The binder, an antibody Fv, covers a strand of a Cro/CI family transcriptional regulator from Eikenella, the loop that follows it, and a neighboring nonpolar patch. All structures and binding outcomes here are predictions, untested by experiment.

Target: MEKVPLLEYARKNGQYRTAKDLKISQGAVSKAISSGRNIFVYHKNGKLFAEEIRAFPVARHERREVG

Starting design: VH: QVQLPESGPRLVKPSETLSLTCSVSGESIATSHASWTWIRQHPGKGLEWIGNIDKRGRTNYSPSLKTRLTISIDTSKNQFYLRLNSATAADTAVYYCARFSNRRSIINGEFHREAVWGQGTTVTVSS VL: DIVMTQSPLSLPVTPGEPASISCRSSQSLVDSDGDNFLDWYLQKPGQSPQLLIYLASNRASGVPDRFSGSGSGTYFTLKISRVEAEDVGVYYCMQSLQAPVTFGQGTKVEIK

In silico complex, binder last:
């Protein structure tokens, strides 16, 4: 399944339409976008889903990023 | 089906660099959101996490190994690597590469977590 | 580092009977969203570890329903309702809340 960043989907379709497609409130969509979290949307069996990609493990403390 | 065969020299002399390759098949590292991980198991003992890397080259390292440790990635070859400098007999272990992923639905909060391990390769550090 | 302590370390079992393994963490494994970052693995003899339970209580794909996990915070339990011969091996709990990822010492389950 092709996954599209939530921000891209919402820019193309509008937040209102995105909320209807996901069956959540427009406020939830706005909050998800503004959170900066790594969220993607995709279709499965004709329904739209949205998932956050979570780190594994979660970083314990800030470290210098490389690369 | 993601597969993660480990490869590299099985015998390493003390003070030399232990180097291993994980060759990933069934998924492209370049587009994956997984954590590409090294874990080892000393003879007759439990599991020890070494570190991980993501598709962008960001790493987390075990503090006990950090000063000797480099994990790197080559997305064009679909491989990631372990280098452990200044090997000692204490580095003798079975080394595993692994793929971990963690996704959370923003609709209902459900997690989907996956783990795939390689078959493991034994590395002996001995004169 | 979060220290993971398993009990018991050796568990002889009779096929058909229940088995229970506990895991205690030195710090809470609950994240800011309320989820417990505790997973259970089984390493069968001669094999790589395989995921059984993730986030304290969710069975991984293909894992039989005789395996269940419970617990929260710092104390977690893996239960096998009816042990089968194929369930022998070493069971590990693992925390992935924060780096470094840490494992329990393992519980060796074997047939009496």
């Amino acid at each position: 399944m092709e996954k599209v960043p939530l921000l891209e989907y919402a820019r193309k379709n509008g937040q209102y339409r995105t909320a209807k497609d996901l069956k959540i409130s427009q406020g939830a969509v706005s909050k998800a976008i503004s959170s900066g979290r790594n969220i993607f949307v995709y279709h499965k069996n004709g329904k739209l889903f949205a998932e956050e990609i979570r780190a594994f493990p979660v970083a314990r403390h800030e470290r210098r990023e490389v690369g | 089906q993601v597969q993660l065969p480990e490869s590299g020299p099985r015998l390493v002399k003390p003070s030399e660099t232990l180097s291993l390759t994980c060759s990933v098949s069934g998924e492209s590292i370049a587009t994956s959101h997984a954590s590409w991980t090294w874990i080892r198991q000393h003879p007759g003992k439990g599991l020890e996490w070494i570190g991980n890397i993501d598709k962008r080259g960001r790493t987390n390292y075990s503090p006990s190994l950090k000063t000797r440790l480099t994990i790197s990635i080559d997305t064009s070859k679909n491989q990631f690597y372990l280098r452990l400098n200044s090997a000692t007999a204490a580095d003798t272990a079975v080394y595993y590469c692994a793929r971990f992923s963690n996704r959370r639905s923003i609709i209902n909060g459900e997690f989907h977590r996956e783990a795939v391990w390689g078959q493991g390769t034994t590395v002996t550090v001995s004169s | 580092d979060i220290v993971m302590t398993q009990s018991p370390l050796s568990l002889p079992v009779t096929p058909g009977e229940p088995a229970s393994i506990s895991c205690r963490s030195s710090q809470s494994l609950v994240d800011s969203d309320g989820d417990n970052f505790l997973d259970w693995y089984l390493q069968k003899p001669g094999q790589s570890p395989q995921l059984l339970i993730y986030l304290a209580s969710n069975r991984a794909s293909g894992v039989p329903d005789r395996f269940s996990g419970s617990g929260s915070g710092t104390y977690f339990t893996l239960k096998i309702s009816r042990v089968e011969a194929e369930d022998v091996g070493v069971y590990y709990c693992m925390q992935s809340l924060q780096a470094p990822v840490t494992f329990g010492q393992g519980t060796k389950v074997e047939i009496k």

H: and L: mark the binder's heavy and light chains, each numbered sequentially; target residues have no prefix. Initially, CDR-H3 pairs with the backbone of A50, E52 and R54, both chains surround F56, and L:D31 and L:D33 form salt bridges with R54. The template is the best design so far.

## Variant 1

Problem: What follows from R to N at position H:56, N to R at H:60 and I to R at H:107?

Solution: The variant is predicted to bind better and becomes the template. In CDR-H2, H:56 stays out of contact while H:R60 newly reaches P57. In CDR-H3, H:R107 keeps I24 but releases F49. The P57 contact may help, though no substitution is isolated.

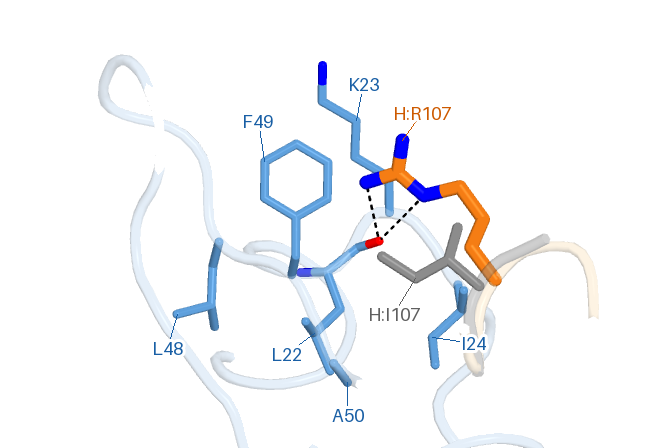
I to R at H:107 near I24 and F49, with old side chains gray, new ones orange and target residues blue. In every panel, a dashed line is a polar contact in that particular model; the discussion ignores those that don't recur across predictions.

## Variant 2

Problem: How do R to Q at H:58 and S to T at L:96 fare?

Solution: They are inferior by the score. Neither residue at H:58 engages the target. In CDR-L3, threonine preserves serine's F56 packing and backbone bond to V58, but L:V101 loses F56, perhaps displaced by the added methyl.

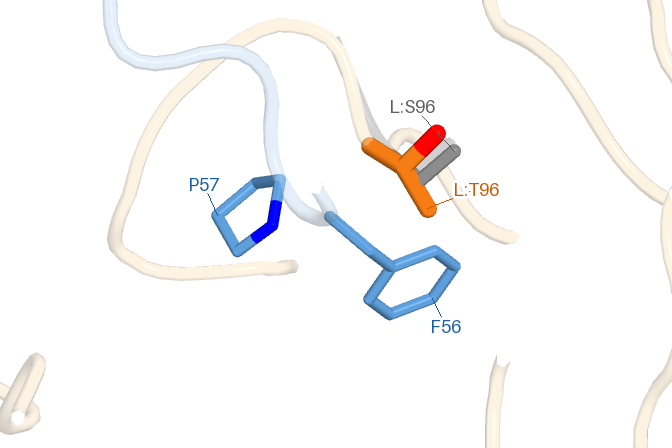
S to T at L:96 beside F56 and P57.

## Variant 3

Problem: What about N to W at H:102, I to L at H:106 and S to W at L:96?

Solution: Predicted binding is far worse. H:W102 adds E52 packing but loses asparagine's hydrogen bond to the A55 backbone. H:L106 releases E51, and L:W96 spreads onto P57 and V58. The bulky rings may crowd the interface.

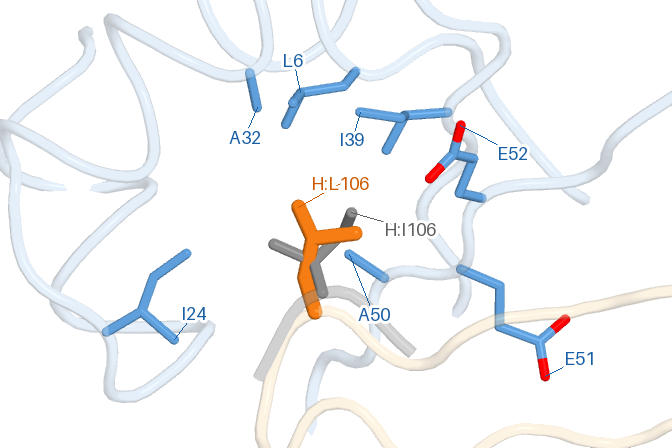
I to L at H:106 near I39, A50 and E51.

## Variant 4

Problem: What comes of R to D at H:58 with S to A at H:105?

Solution: Superior by the score, this becomes the template. H:58 remains away from the target, and H:105 still only grazes A50 and E51, so contacts do not explain the gain.

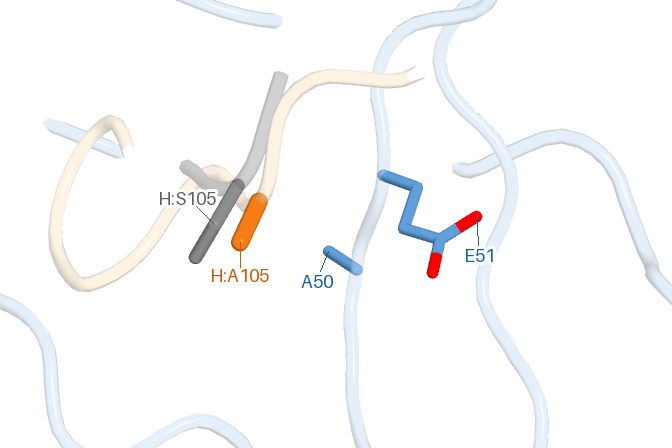
S to A at H:105 beside A50 and E51.

## Variant 5

Problem: How does I to L at H:106 do with V to L at L:30?

Solution: The score is essentially unchanged, and the template stays. H:L106 trades I39 and E51 for I24 and A32, while L:30 remains uninvolved. The H:R60 hydrogen bond to P57 and the H:R104 salt bridge to E52 disappear, possibly offsetting the new packing.

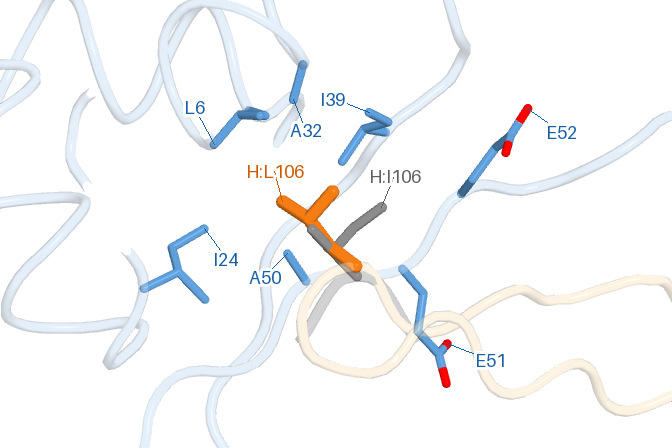
I to L at H:106 among I24, A32 and I39.

## Variant 6

Problem: What happens with F to Y at L:37 and S to V at L:96?

Solution: The pair is predicted to bind much worse. In CDR-L1, L:Y37 keeps V58 and adds a hydrogen bond to R54; L:V96 retains serine's contacts. However, H:S35 stops packing against F56, and salt bridges to E52 and R37 break, suggesting that the neighbors are disturbed.

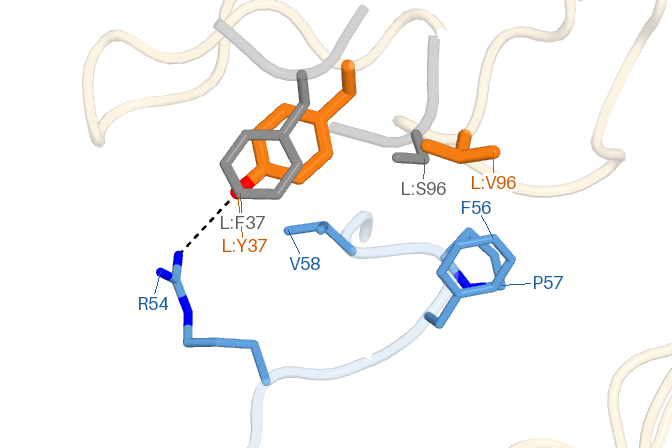
F to Y at L:37 and S to V at L:96 around R54, F56 and V58.

## Variant 7

Problem: What is the effect of H to V at H:33 and S to Y at L:96?

Solution: The result is inferior by the score. In CDR-H1, H:33 still touches F40 and I53, and L:96 still meets F56 and V58. The contacts leave the decline unexplained.

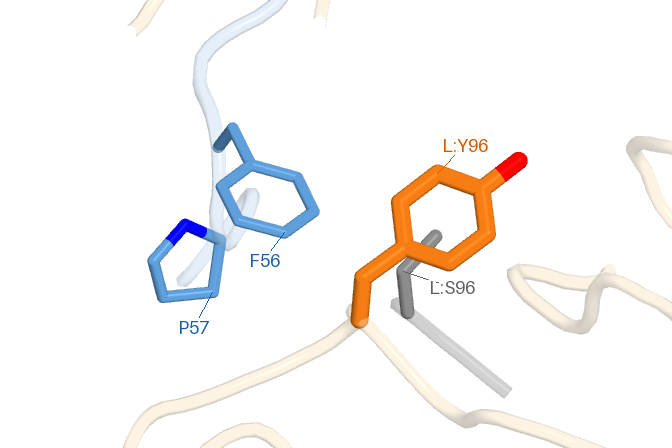
S to Y at L:96 beside F56 and P57.

## Variant 8

Problem: How does the design respond to R to M at both H:60 and H:107, plus A to M at L:99?

Solution: It is predicted to bind worse. H:M60 and L:M99 gain packing against target R60, but methionine cannot replace arginine's hydrogen bond to the P57 backbone. H:M107 leaves K23 and I24 for L22.

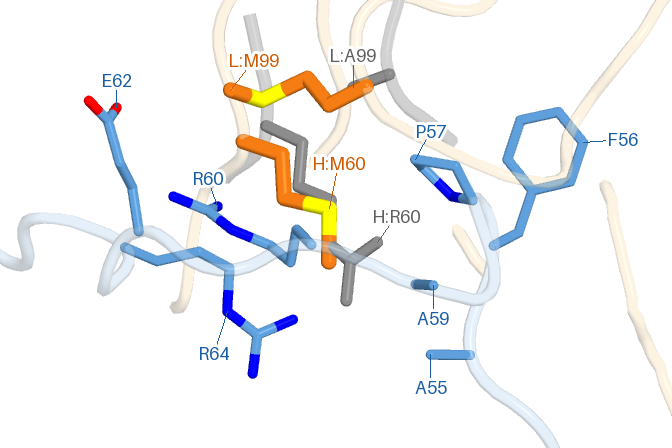
R to M at H:60 and A to M at L:99 near target P57 and R60.

## Variant 9

Problem: What do N to P at H:52 and R to K at H:107 bring?

Solution: By the score, the variant is inferior. Proline in CDR-H2 lacks the amide that bonds to the F56 backbone, and H:R60 loses P57, perhaps as the loop adjusts. H:K107 holds I24 but not K23.

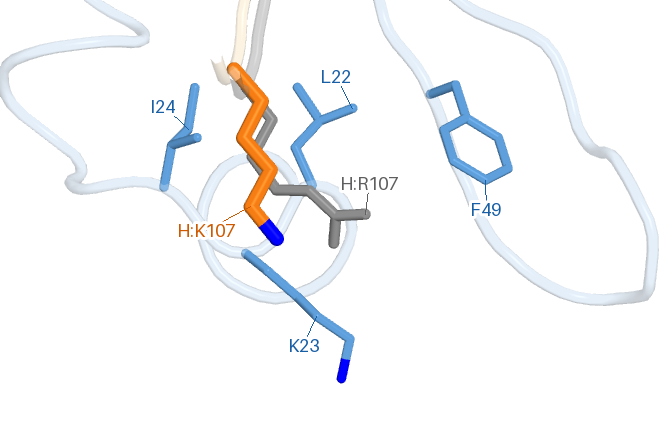
R to K at H:107 near K23 and I24.

## Variant 10

Problem: What about R to N at H:103, I to W at H:106 and L to V at L:97?

Solution: Binding is predicted to be far worse. H:N103 gains a bond to the R54 backbone, H:W106 additionally reaches L6, I24 and A32, and L:97 stays peripheral. Yet the binder shifts and H:N102 loses its backbone pairing with R54. Tryptophan may be too large for this patch.

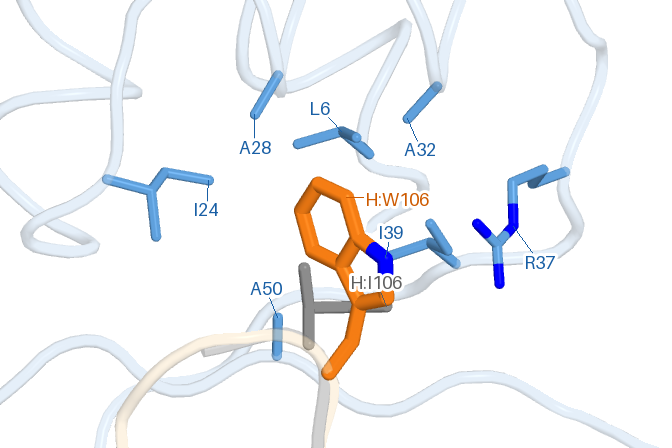
I to W at H:106 among L6, I24, A32 and I39.

## Variant 11

Problem: How does I to L at H:106 fare with N to T at H:108?

Solution: This variant is predicted to bind better and becomes the template. Leucine gives up E51 but gathers I24, A32, I39 and A50, all nonpolar partners; H:R104 loses its E52 salt bridge. H:108 makes no lasting contact. Since leucine brought no gain in variants 3 and 5, its value probably depends on the accompanying substitutions.

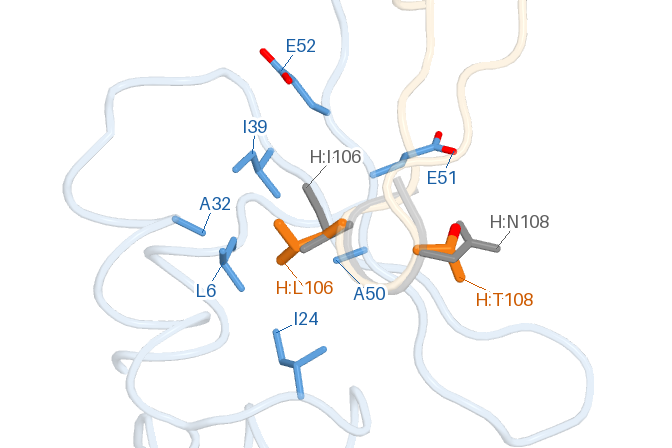
I to L at H:106 and N to T at H:108, with I24, A32, I39 and A50.

## Variant 12

Problem: What follows from R to H at H:60 and N to D at H:102?

Solution: The pair is far inferior by the score, and its placement is too uncertain to assign contacts. The original side chains hydrogen-bond to the P57 and A55 backbone. Histidine has less reach and aspartate lacks a side-chain donor, so either could contribute.

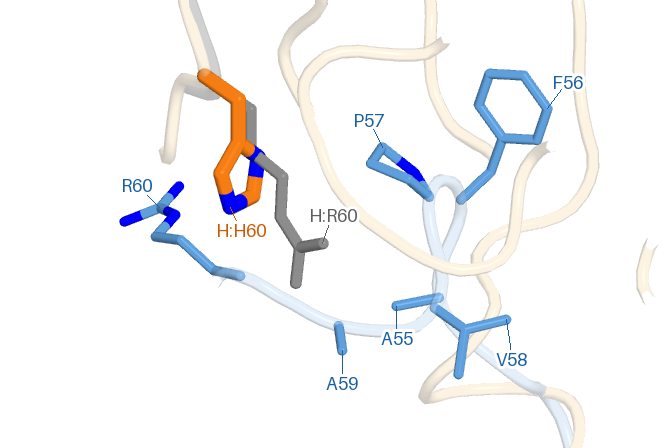
R to H at H:60 near P57, with the variant overlaid on the template's pose.

## Variant 13

Problem: What happens with R to N at H:103, R to H at H:104 and R to Q at H:107?

Solution: Much worse binding is predicted. H:N103 forfeits the E51 salt bridge and most packing. H:H104 keeps its backbone pairing with E52 while removing a positive charge near R54. H:Q107 leaves K23 and I24 to bond with the L22, L48 and A50 backbone, which apparently cannot compensate.

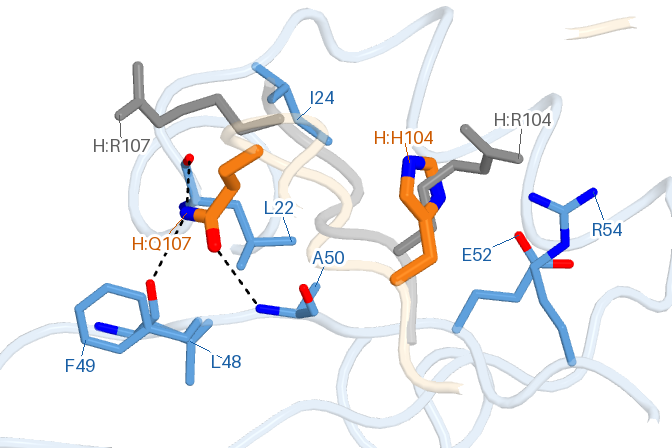
R to H at H:104 and R to Q at H:107 near L22, A50 and E52.

## Variant 14

Problem: How do N to L at H:102, R to S at H:104 and F to I at H:111 perform?

Solution: They are greatly inferior by the score. Backbone pairing with R54 and E52 survives, but H:L102 loses R54 packing and the A55 bond. H:111 loses its light touch on R54, and H:R60 its P57 bond. Backbone pairing alone seems insufficient.

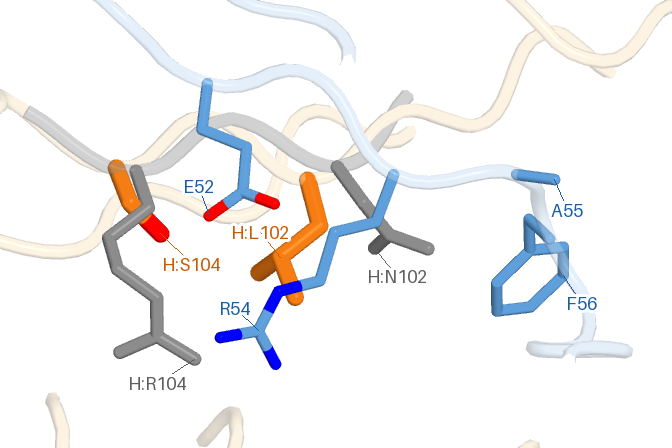
N to L at H:102 and R to S at H:104 along E52, R54 and A55.

## Variant 15

Problem: What comes of R to M at H:113, L to M at L:97 and V to I at L:101?

Solution: The design is predicted to bind far worse. H:113 keeps F56, L:97 its backbone bond to A59, and L:101 both F56 and P57. L:D35 gains a salt bridge to R54, while H:N102 loses its A55 bond. These changes hardly explain so large a drop.

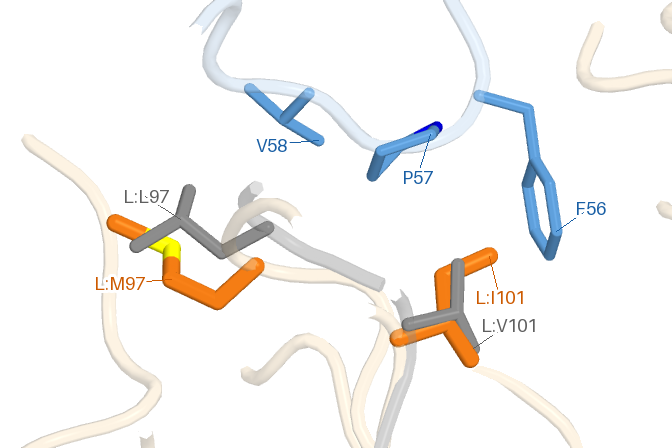
L to M at L:97 and V to I at L:101 near F56, P57 and V58.

## Variant 16

Problem: What about F to V at H:100 with S to D at L:96?

Solution: Predicted binding is worse. Both positions still touch F56, and L:D96 adds P57, but H:R113 releases F56 and L:D33 loses its R37 salt bridge. A smaller side chain and a new charge may both suit the phenyl ring poorly.

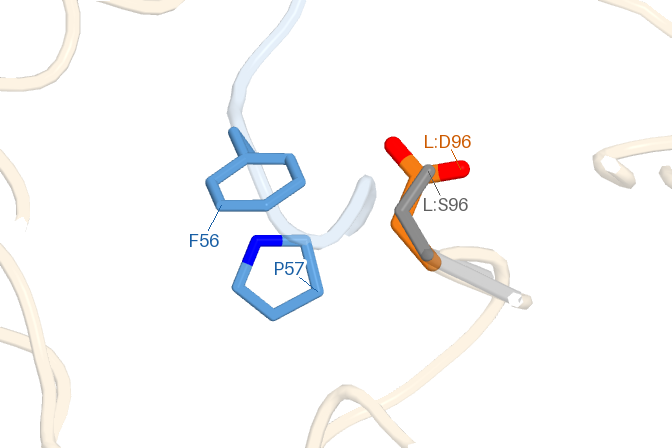
S to D at L:96 beside F56 and P57.

## What the target wants

Variant 11 is the best overall, with a confidently modelled interface, and is predicted to bind far better than the start. It carries H:N56, H:D58, H:R60, H:A105, H:L106, H:R107 and H:T108.

Final design: VH: QVQLPESGPRLVKPSETLSLTCSVSGESIATSHASWTWIRQHPGKGLEWIGNIDKNGDTRYSPSLKTRLTISIDTSKNQFYLRLNSATAADTAVYYCARFSNRRALRTGEFHREAVWGQGTTVTVSS VL: DIVMTQSPLSLPVTPGEPASISCRSSQSLVDSDGDNFLDWYLQKPGQSPQLLIYLASNRASGVPDRFSGSGSGTYFTLKISRVEAEDVGVYYCMQSLQAPVTFGQGTKVEIK

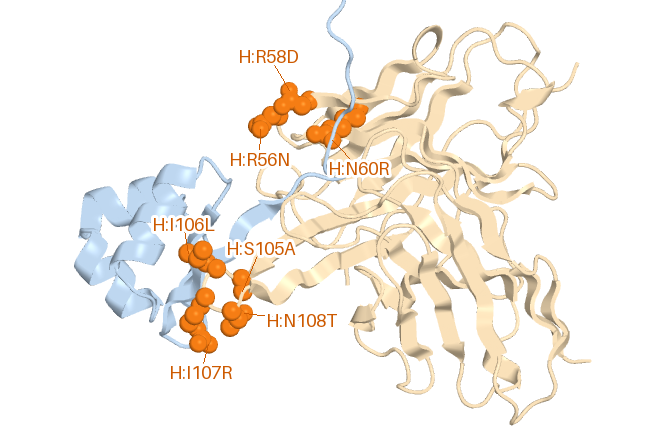
The final complex, with the target pale blue, the binder pale orange and side chains that differ from the start as orange spheres.

The predictions favor a CDR-H3 paired with the target's strand, with a medium aliphatic residue at H:106 against I24, A32, I39 and A50. They favor hydrogen-bond donors at H:N102, H:N52 and H:R60 for the backbone of A55, F56 and P57, and long arginines at H:103 for E51 and H:107 for K23 and I24. The L:D31 and L:D33 carboxylates complement R54, while H:F100, H:R113, L:M94, L:V101 and a small serine at L:96 enclose F56.

Substitutions always come in groups here, so individual lessons remain inferences. Still, the predictions argue against enlarging L:96, replacing H:N102, putting tryptophan at H:106, or adding contacts at the expense of existing hydrogen bonds to the target's backbone.